# Mutating a minibinder against a KaiC-like protein

The target is an archaeal KaiC-like domain-containing protein, possibly just one domain of it. Its binding site is a patch of helices and loops, faced by a helical minibinder of 74 residues.

Target sequence: MDLIEEVKNKQIVLVVLPKTQYTNKLIEVVKAVDVVSNKVCYVCLNKPYNSIIDNLKANNLDLDKYFFIDVLTSTVKTPEPTDNCEFVQSPSALTDISLAFTKAVQEMNCNNVLFDAISTLTIYQDIGEIIKFTQNLMTKARVSGVKSVYIALKEDSDELVKDLTMFVDGVVELG

Starting binder: DYHEFLREVFSRLPSEESKRKFRKLYREGMLELYRRFKNAGEEDFEELKEFLREYGFPDERDARIFFNVLKALQ

The predicted pose of the binder on its target:
Amino acid sequence: MDLIEEVKNKQIVLVVLPKTQYTNKLIEVVKAVDVVSNKVCYVCLNKPYNSIIDNLKANNLDLDKYFFIDVLTSTVKTPEPTDNCEFVQSPSALTDISLAFTKAVQEMNCNNVLFDAISTLTIYQDIGEIIKFTQNLMTKARVSGVKSVYIALKEDSDELVKDLTMFVDGVVELG
Amino acid sequence: DYHEFLREVFSRLPSEESKRKFRKLYREGMLELYRRFKNAGEEDFEELKEFLREYGFPDERDARIFFNVLKALQ
Repeated sequence: MDLIEEVKNKQIVLVVLPKTQYTNKLIEVVKAVDVVSNKVCYVCLNKPYNSIIDNLKANNLDLDKYFFIDVLTSTVKTPEPTDNCEFVQSPSALTDISLAFTKAVQEMNCNNVLFDAISTLTIYQDIGEIIKFTQNLMTKARVSGVKSVYIALKEDSDELVKDLTMFVDGVVELG
Repeated sequence: DYHEFLREVFSRLPSEESKRKFRKLYREGMLELYRRFKNAGEEDFEELKEFLREYGFPDERDARIFFNVLKALQ
């Protein structure tokens, strides 16, 4: 199954990775999303904004093409404000993440939203709440004509992956 | 780092009940736990156990999981 073809042709895609392959495969997913998008909203759920921009720079990706939602930095320090990143106070603040998503789509003109990784939220919130949250965002994306790509690590939650598979337009298993 | 600690502890917890308690501790005192114990040695284990009991984690097995991850990340 070709990753670029799925993210190009499907509106909402779930990408499933084994935890041991995450570092190797993440940049392949980012590049596939980048090549099919005009402006990408990168949702930083696993590693904070500063780590993500370092990775993108190391791989020669154009940072001007991205808007970021960081749910991690504010849990440990007050981030320096920036025009290209929305800092949410906590990864458990699902409503605030949803508001940041709306800003990315409506104000920052992102036409694709990448969640890296949606399964990380299981650390912070009950699975039922994450499923409801994610389904609501999928509905918003469909209504807005915006693509989205959800990364899930196999080991984090079989239940989450199983439920999301029923609602997405395509599933890509890497690794 | 703090987020790596969170991921590593959570993945080792043996039950859904322990995971629910972890989420509560996360909201109430996990950052304080991490900062206080990130350089812990064996002499600090009993203090860690008492900290965890205060937040509803009475099981020594769970306390050992927290401690082992803290040691591994040092």

All structures and outcomes here come from computation rather than experiment. Every mutation is in the binder, and each variant is built from the best design so far and compared with it.

## The contact helices and an outlying loop

Problem: This variant combines histidine 3 to methionine, arginine 7 to leucine and arginine 23 to leucine. On helix 1, His3 touches target Leu72 and hydrogen-bonds to Thr75, while Arg7 touches target Ile123 and bonds to the Asn46 backbone. On helix 2, Arg23 lies along target Ile123 to Gln125, bonds to the Thr122 and Gln125 backbone, and forms a salt bridge with Asp126. Is the combination bad news for binding?

Solution: Yes, predicted binding suffers badly, and the starting design stays. The variant cannot be placed reliably on the target. Lost hydrogen bonds are a plausible cause, but no single mutation can be blamed.

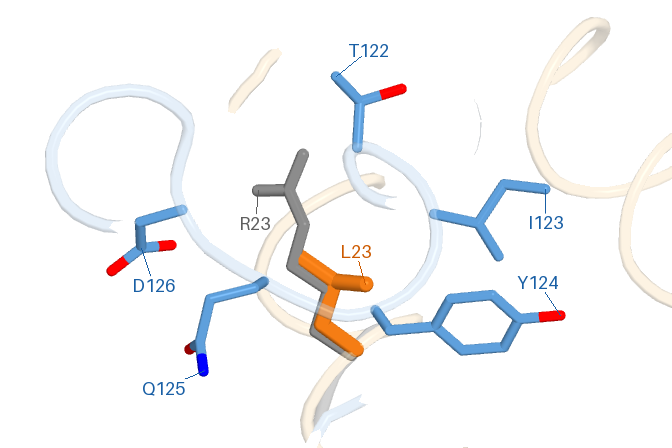
Arginine 23 to leucine, laid onto the earlier pose, with the old side chain gray, the new one orange and target Thr122 to Asp126 blue. These views use one predicted model apiece and draw its polar contacts as dashes; the description keeps to bonds found in a majority of the models.

Problem: Phenylalanine 57 to methionine alters a loop residue with no stable target contact. Keep or toss?

Solution: Either, since predicted binding is about the same; the starting design stays. Met57 also makes no lasting contact, which probably explains the result, although binder His3 now touches target Val76.

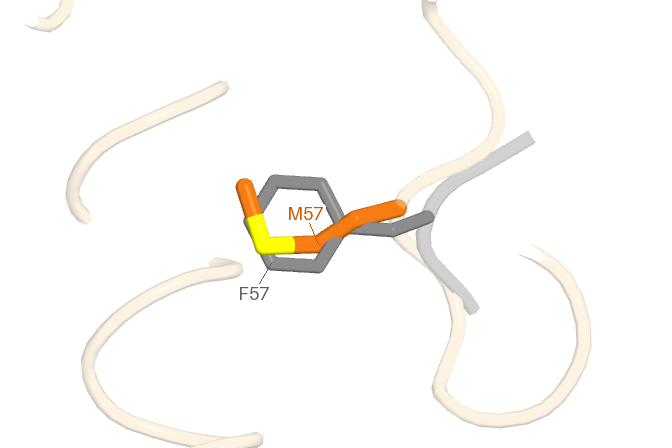
Phenylalanine 57 to methionine, with no target residue near enough to draw.

Problem: Phenylalanine 10 to methionine replaces a helix 1 ring resting on target Thr122 and Ile123. Should this variant bind less or more avidly than the best design so far?

Solution: Less avidly, by prediction, so Phe10 stays. Met10 touches Ile123 but loses Thr122, suggesting that the broad ring covers this patch better than a slim, flexible chain.

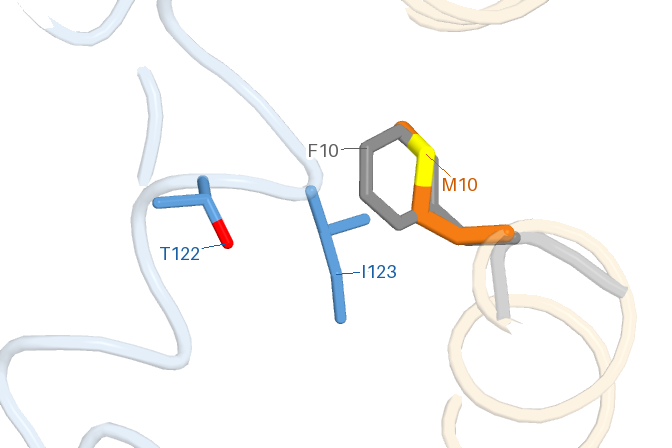
Phenylalanine 10 to methionine, beside target Thr122 and Ile123.

Problem: Histidine 3 to glutamate puts an acid in place of the ring that meets target Leu72 and Thr75. Is it something you would regret ordering?

Solution: Probably; predicted binding gets far worse, and the variant is dropped. No dependable binding arrangement emerges. A negative charge likely pays heavily for shedding water beside the nonpolar Leu72.

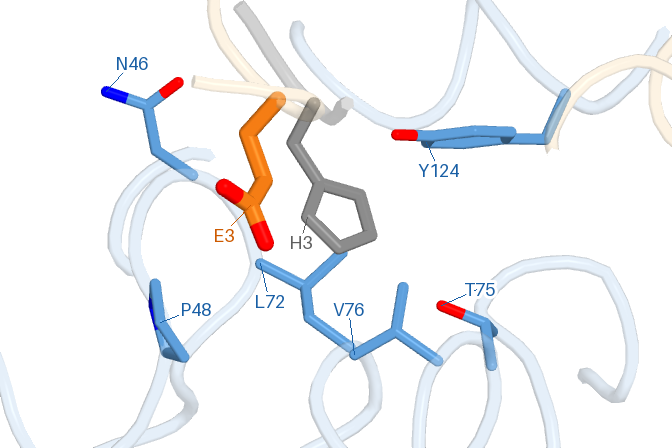
Histidine 3 to glutamate, near target Pro48, Leu72, Thr75 and Val76.

Problem: Arginine 23 to phenylalanine replaces the residue that bonds to the target's Thr122 and Gln125 backbone and pairs with Asp126. What is your verdict: a help, a hindrance or neither?

Solution: A large hindrance to predicted binding, so Arg23 stays. The binder finds no convincing position on the target. Phenylalanine offers bulk but neither charge nor hydrogen-bond donors, which this stretch may require.

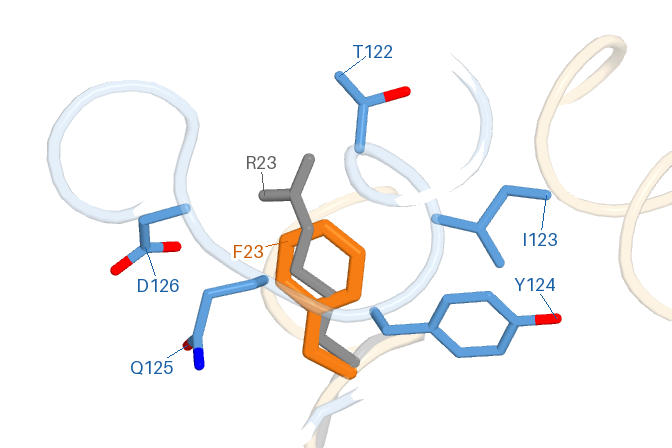
Arginine 23 to phenylalanine, laid onto the earlier pose beside target Thr122 to Asp126.

Problem: Histidine 3 to tryptophan enlarges the ring that touches target Leu72 and bonds to Thr75. Does it damage the interface?

Solution: No, it is predicted to benefit binding, and this becomes the best design so far. Trp3 retains those contacts and also reaches target Pro48, Thr73 and Val76. The larger ring probably buries more of this mostly nonpolar surface.

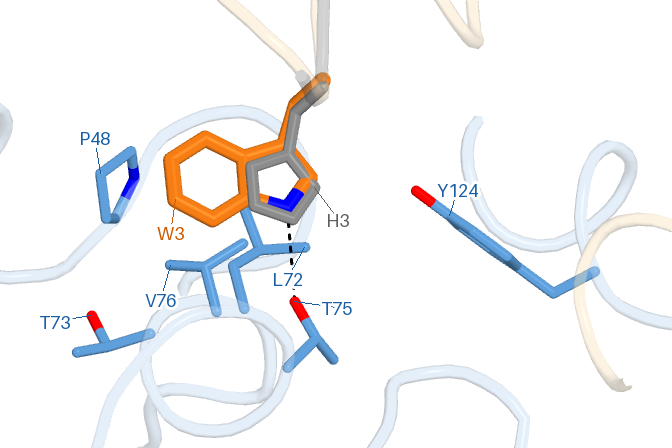
Histidine 3 to tryptophan, among target Pro48, Leu72, Thr73, Thr75 and Val76.

## Around target Ile123 and Tyr124, and the periphery

Problem: This variant combines leucine 6 to isoleucine on helix 1 with phenylalanine 22 to arginine and arginine 23 to tyrosine on helix 2. Leu6 rests on target Tyr124, Phe22 on Ile123, and Arg23 spans target Thr122 to Asp126. Frankly, is this bad news for binding?

Solution: Yes, predicted binding falls sharply, and none of the mutations is kept. Ile6 shifts to target Ile123, Arg22 only grazes Thr122 and Ile123, and Tyr23 hydrogen-bonds to Gln125 and Asp126. Binder Phe10 loses target Thr122, and Arg35, on binder helix 3, loses its bond to the target's Val76 backbone. The interface seems to shift, but the individual effects cannot be separated.

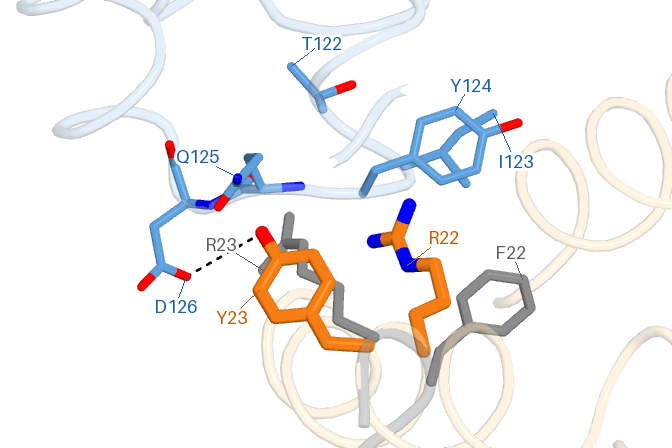
Arginine 23 to tyrosine and phenylalanine 22 to arginine, beside target Thr122 to Asp126.

Problem: Tyrosine 26 to phenylalanine removes the hydroxyl from a helix 2 ring lying against target Pro91 and Tyr124. Keep or toss?

Solution: Keep; predicted binding improves, and Phe26 joins Trp3 in the best design so far. The ring touches the same residues, so the contacts do not explain the gain. Perhaps the hydroxyl is costly to bury here.

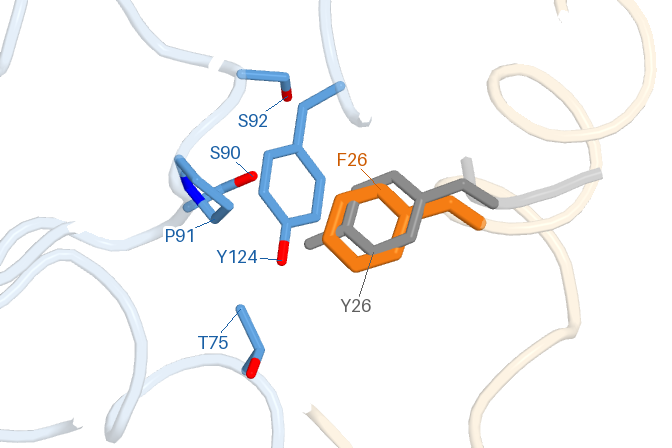
Tyrosine 26 to phenylalanine, near target Ser90, Pro91, Ser92 and Tyr124.

Problem: Tyrosine 2 to leucine, serine 11 to tyrosine and arginine 23 to tyrosine come together. On helix 1, Tyr2 leans on target Val76 and Ser11 just brushes Lys19, while Arg23 on helix 2 engages target Thr122 to Asp126. Should this variant bind less or more avidly?

Solution: Far less avidly, by prediction, and it is discarded. Its placement is too uncertain for contacts to be read. Losing Arg23 is a reasonable suspect, though the other mutations may contribute.

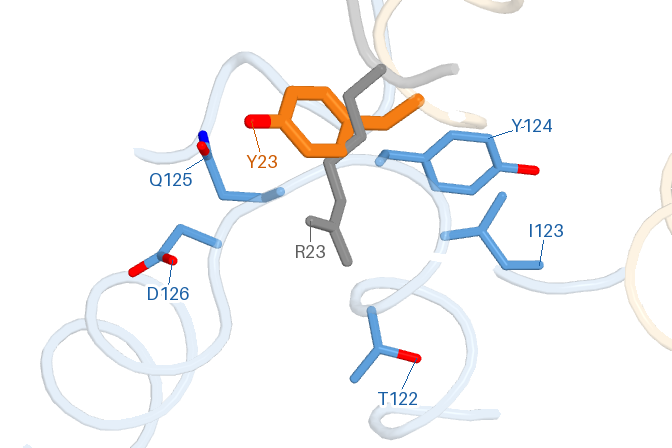
Arginine 23 to tyrosine, with target Thr122 to Asp126.

Problem: Asparagine 39 to glycine removes a loop side chain that has no persistent target contact. Would you regret ordering it?

Solution: Not really; predicted binding is essentially unchanged, though the mutation is not carried forward. Gly39 has no stable contact either, so this position probably contributes little to the interface.

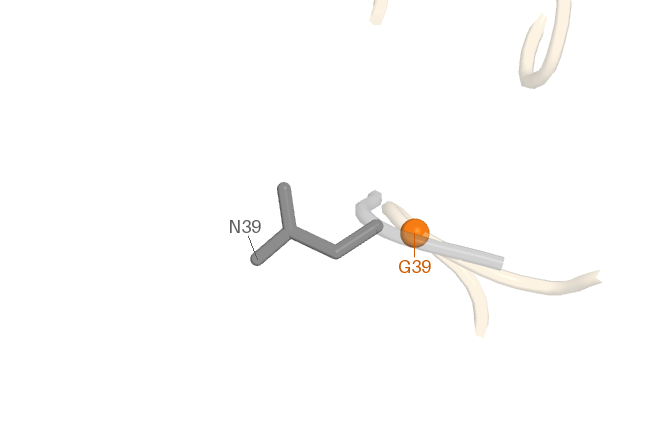
Asparagine 39 to glycine, with no target residue close enough to show.

Problem: Phenylalanine 26 to leucine trades the ring on target Pro91 and Tyr124 for a branched chain. A help, a hindrance or neither?

Solution: A hindrance to computed binding, so Phe26 stays. Leu26 touches target Ile123 and Tyr124 but loses Pro91, while binder Arg23 gains a bond to the Ile123 backbone. Both tyrosine and phenylalanine reach Pro91, suggesting that a flat ring against the proline is worth more than these new contacts.

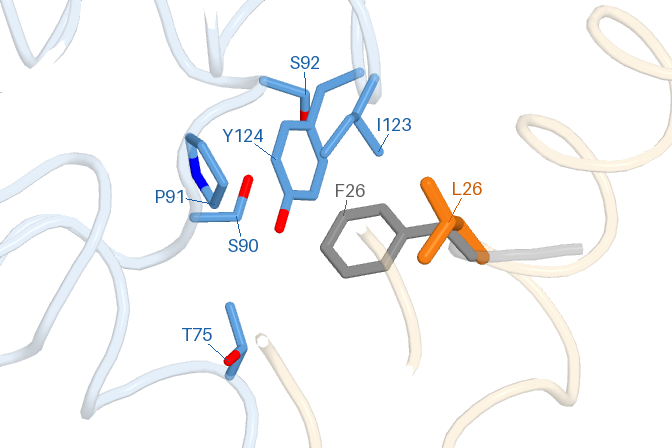
Phenylalanine 26 to leucine, near target Pro91, Ile123 and Tyr124.

## The Asn46 and Pro48 side of the target, and the stretch at Gln125

Problem: Arginine 7 to asparagine shortens a residue that now touches target Asn46 and Ile123 and hydrogen-bonds to the backbone and side chain of Asn46. Does this damage the interface?

Solution: No, predicted binding holds, but without a gain Arg7 stays. Asn7 touches only Ile123. Elsewhere, binder Trp3 loses its bond to target Thr75, and binder Asp1 gains a salt bridge with target Lys47. That bridge may compensate, or the lost bonds may matter little.

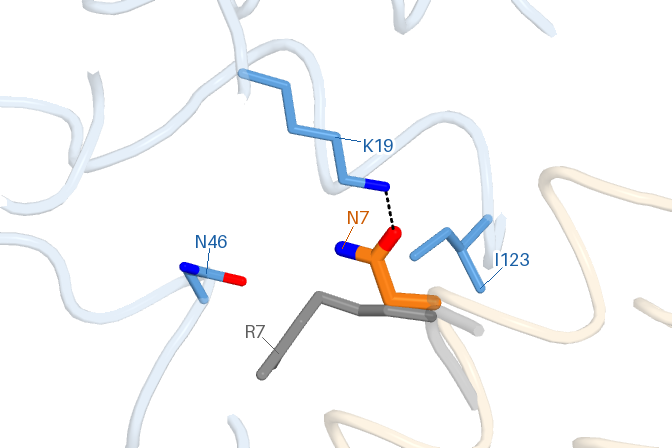
Arginine 7 to asparagine, with target Lys19, Asn46 and Ile123.

Problem: This variant combines tryptophan 3 to phenylalanine, arginine 53 to alanine and phenylalanine 57 to methionine. Trp3 covers target Pro48, Leu72 and Val76 and bonds to Thr75. Neither Arg53, on helix 4, nor the loop residue Phe57 consistently touches the target. Is this bad news for binding?

Solution: No, good news: predicted binding rises, and all three mutations enter the best design so far. Phe3 keeps the nonpolar contacts without the Thr75 bond, while Ala53 and Met57 have no stable contacts. A better fit at position 3 is plausible, especially as Met57 alone is neutral in the starting design, but no variant isolates the cause.

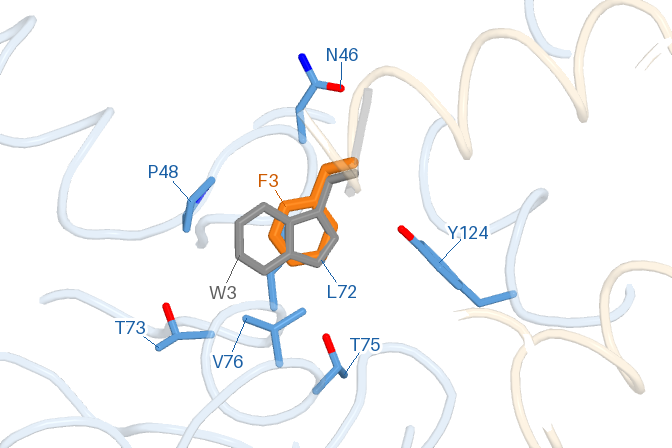
Tryptophan 3 to phenylalanine, among target Pro48, Leu72, Thr75 and Val76.

Problem: Arginine 23 to tyrosine now comes alone. In this design, Arg23 lies along target Ile123 to Gln125 and bonds to the Thr122 and Gln125 backbone, without the Asp126 salt bridge. Keep or toss?

Solution: Toss; predicted binding worsens greatly. Tyr23 has the same packing and hydrogen-bond partners, so the contacts leave the loss unexplained. Arginine's flexibility, or its positive charge near Asp126, may be what counts.

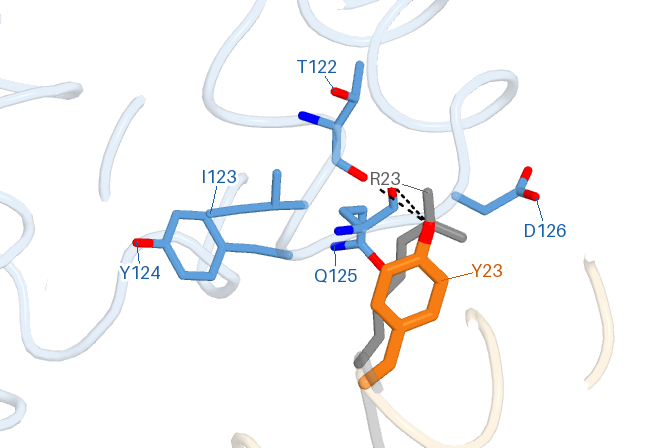
Arginine 23 to tyrosine, alongside target Thr122 to Asp126.

Problem: Phenylalanine 3 to glutamate replaces the ring on target Pro48, Leu72 and Val76. Should this variant bind less or more avidly than the best design so far?

Solution: Much less avidly, by prediction, so Phe3 stays. Glu3 only skims target Asn46, Pro48 and Leu72. As with glutamate in the starting design, the charge seems poorly suited to this nonpolar patch.

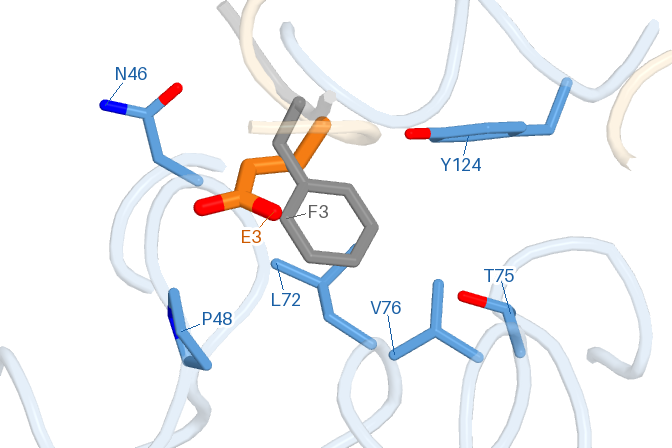
Phenylalanine 3 to glutamate, near target Asn46, Pro48, Leu72 and Val76.

## The whole interface

The best design overall carries histidine 3 to phenylalanine, tyrosine 26 to phenylalanine, arginine 53 to alanine and phenylalanine 57 to methionine. It is predicted to bind far better than the starting design, with a confidently modelled interface.

Final binder: DYFEFLREVFSRLPSEESKRKFRKLFREGMLELYRRFKNAGEEDFEELKEFLAEYGMPDERDARIFFNVLKALQ

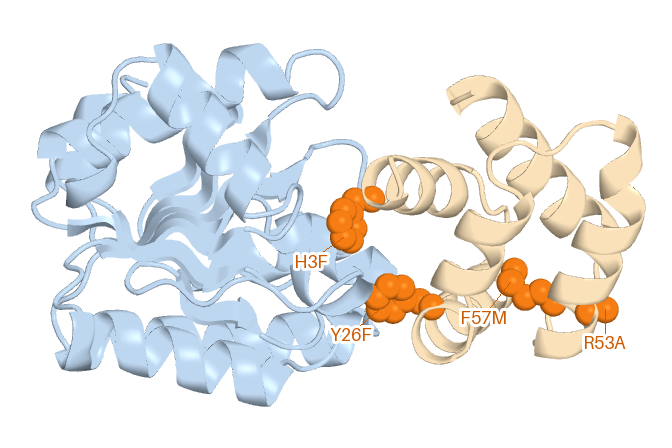
The final complex, with the target pale blue, the binder pale orange and the side chains that differ from the start as orange spheres.

The predictions favor aromatic rings on the target's nonpolar patches: phenylalanine or tryptophan at binder position 3 against Pro48, Leu72 and Val76, phenylalanine at 10 against Thr122 and Ile123, and phenylalanine at 26 against Pro91 and Tyr124. They also favor arginine at 23, bonded to the target backbone, since every variant lacking it fares far worse.

Binder Tyr2, Leu6, Phe22 and Leu31 add packing, Glu8 pairs with target Lys19, and Arg35 bonds to the target's Val76 backbone, though none is tested alone. Position 7 tolerates asparagine, and loop positions 39 and 57 tolerate the mutations tried. The predictions argue against glutamate at 3, methionine at 10, leucine at 26, and an aromatic ring in place of Arg23.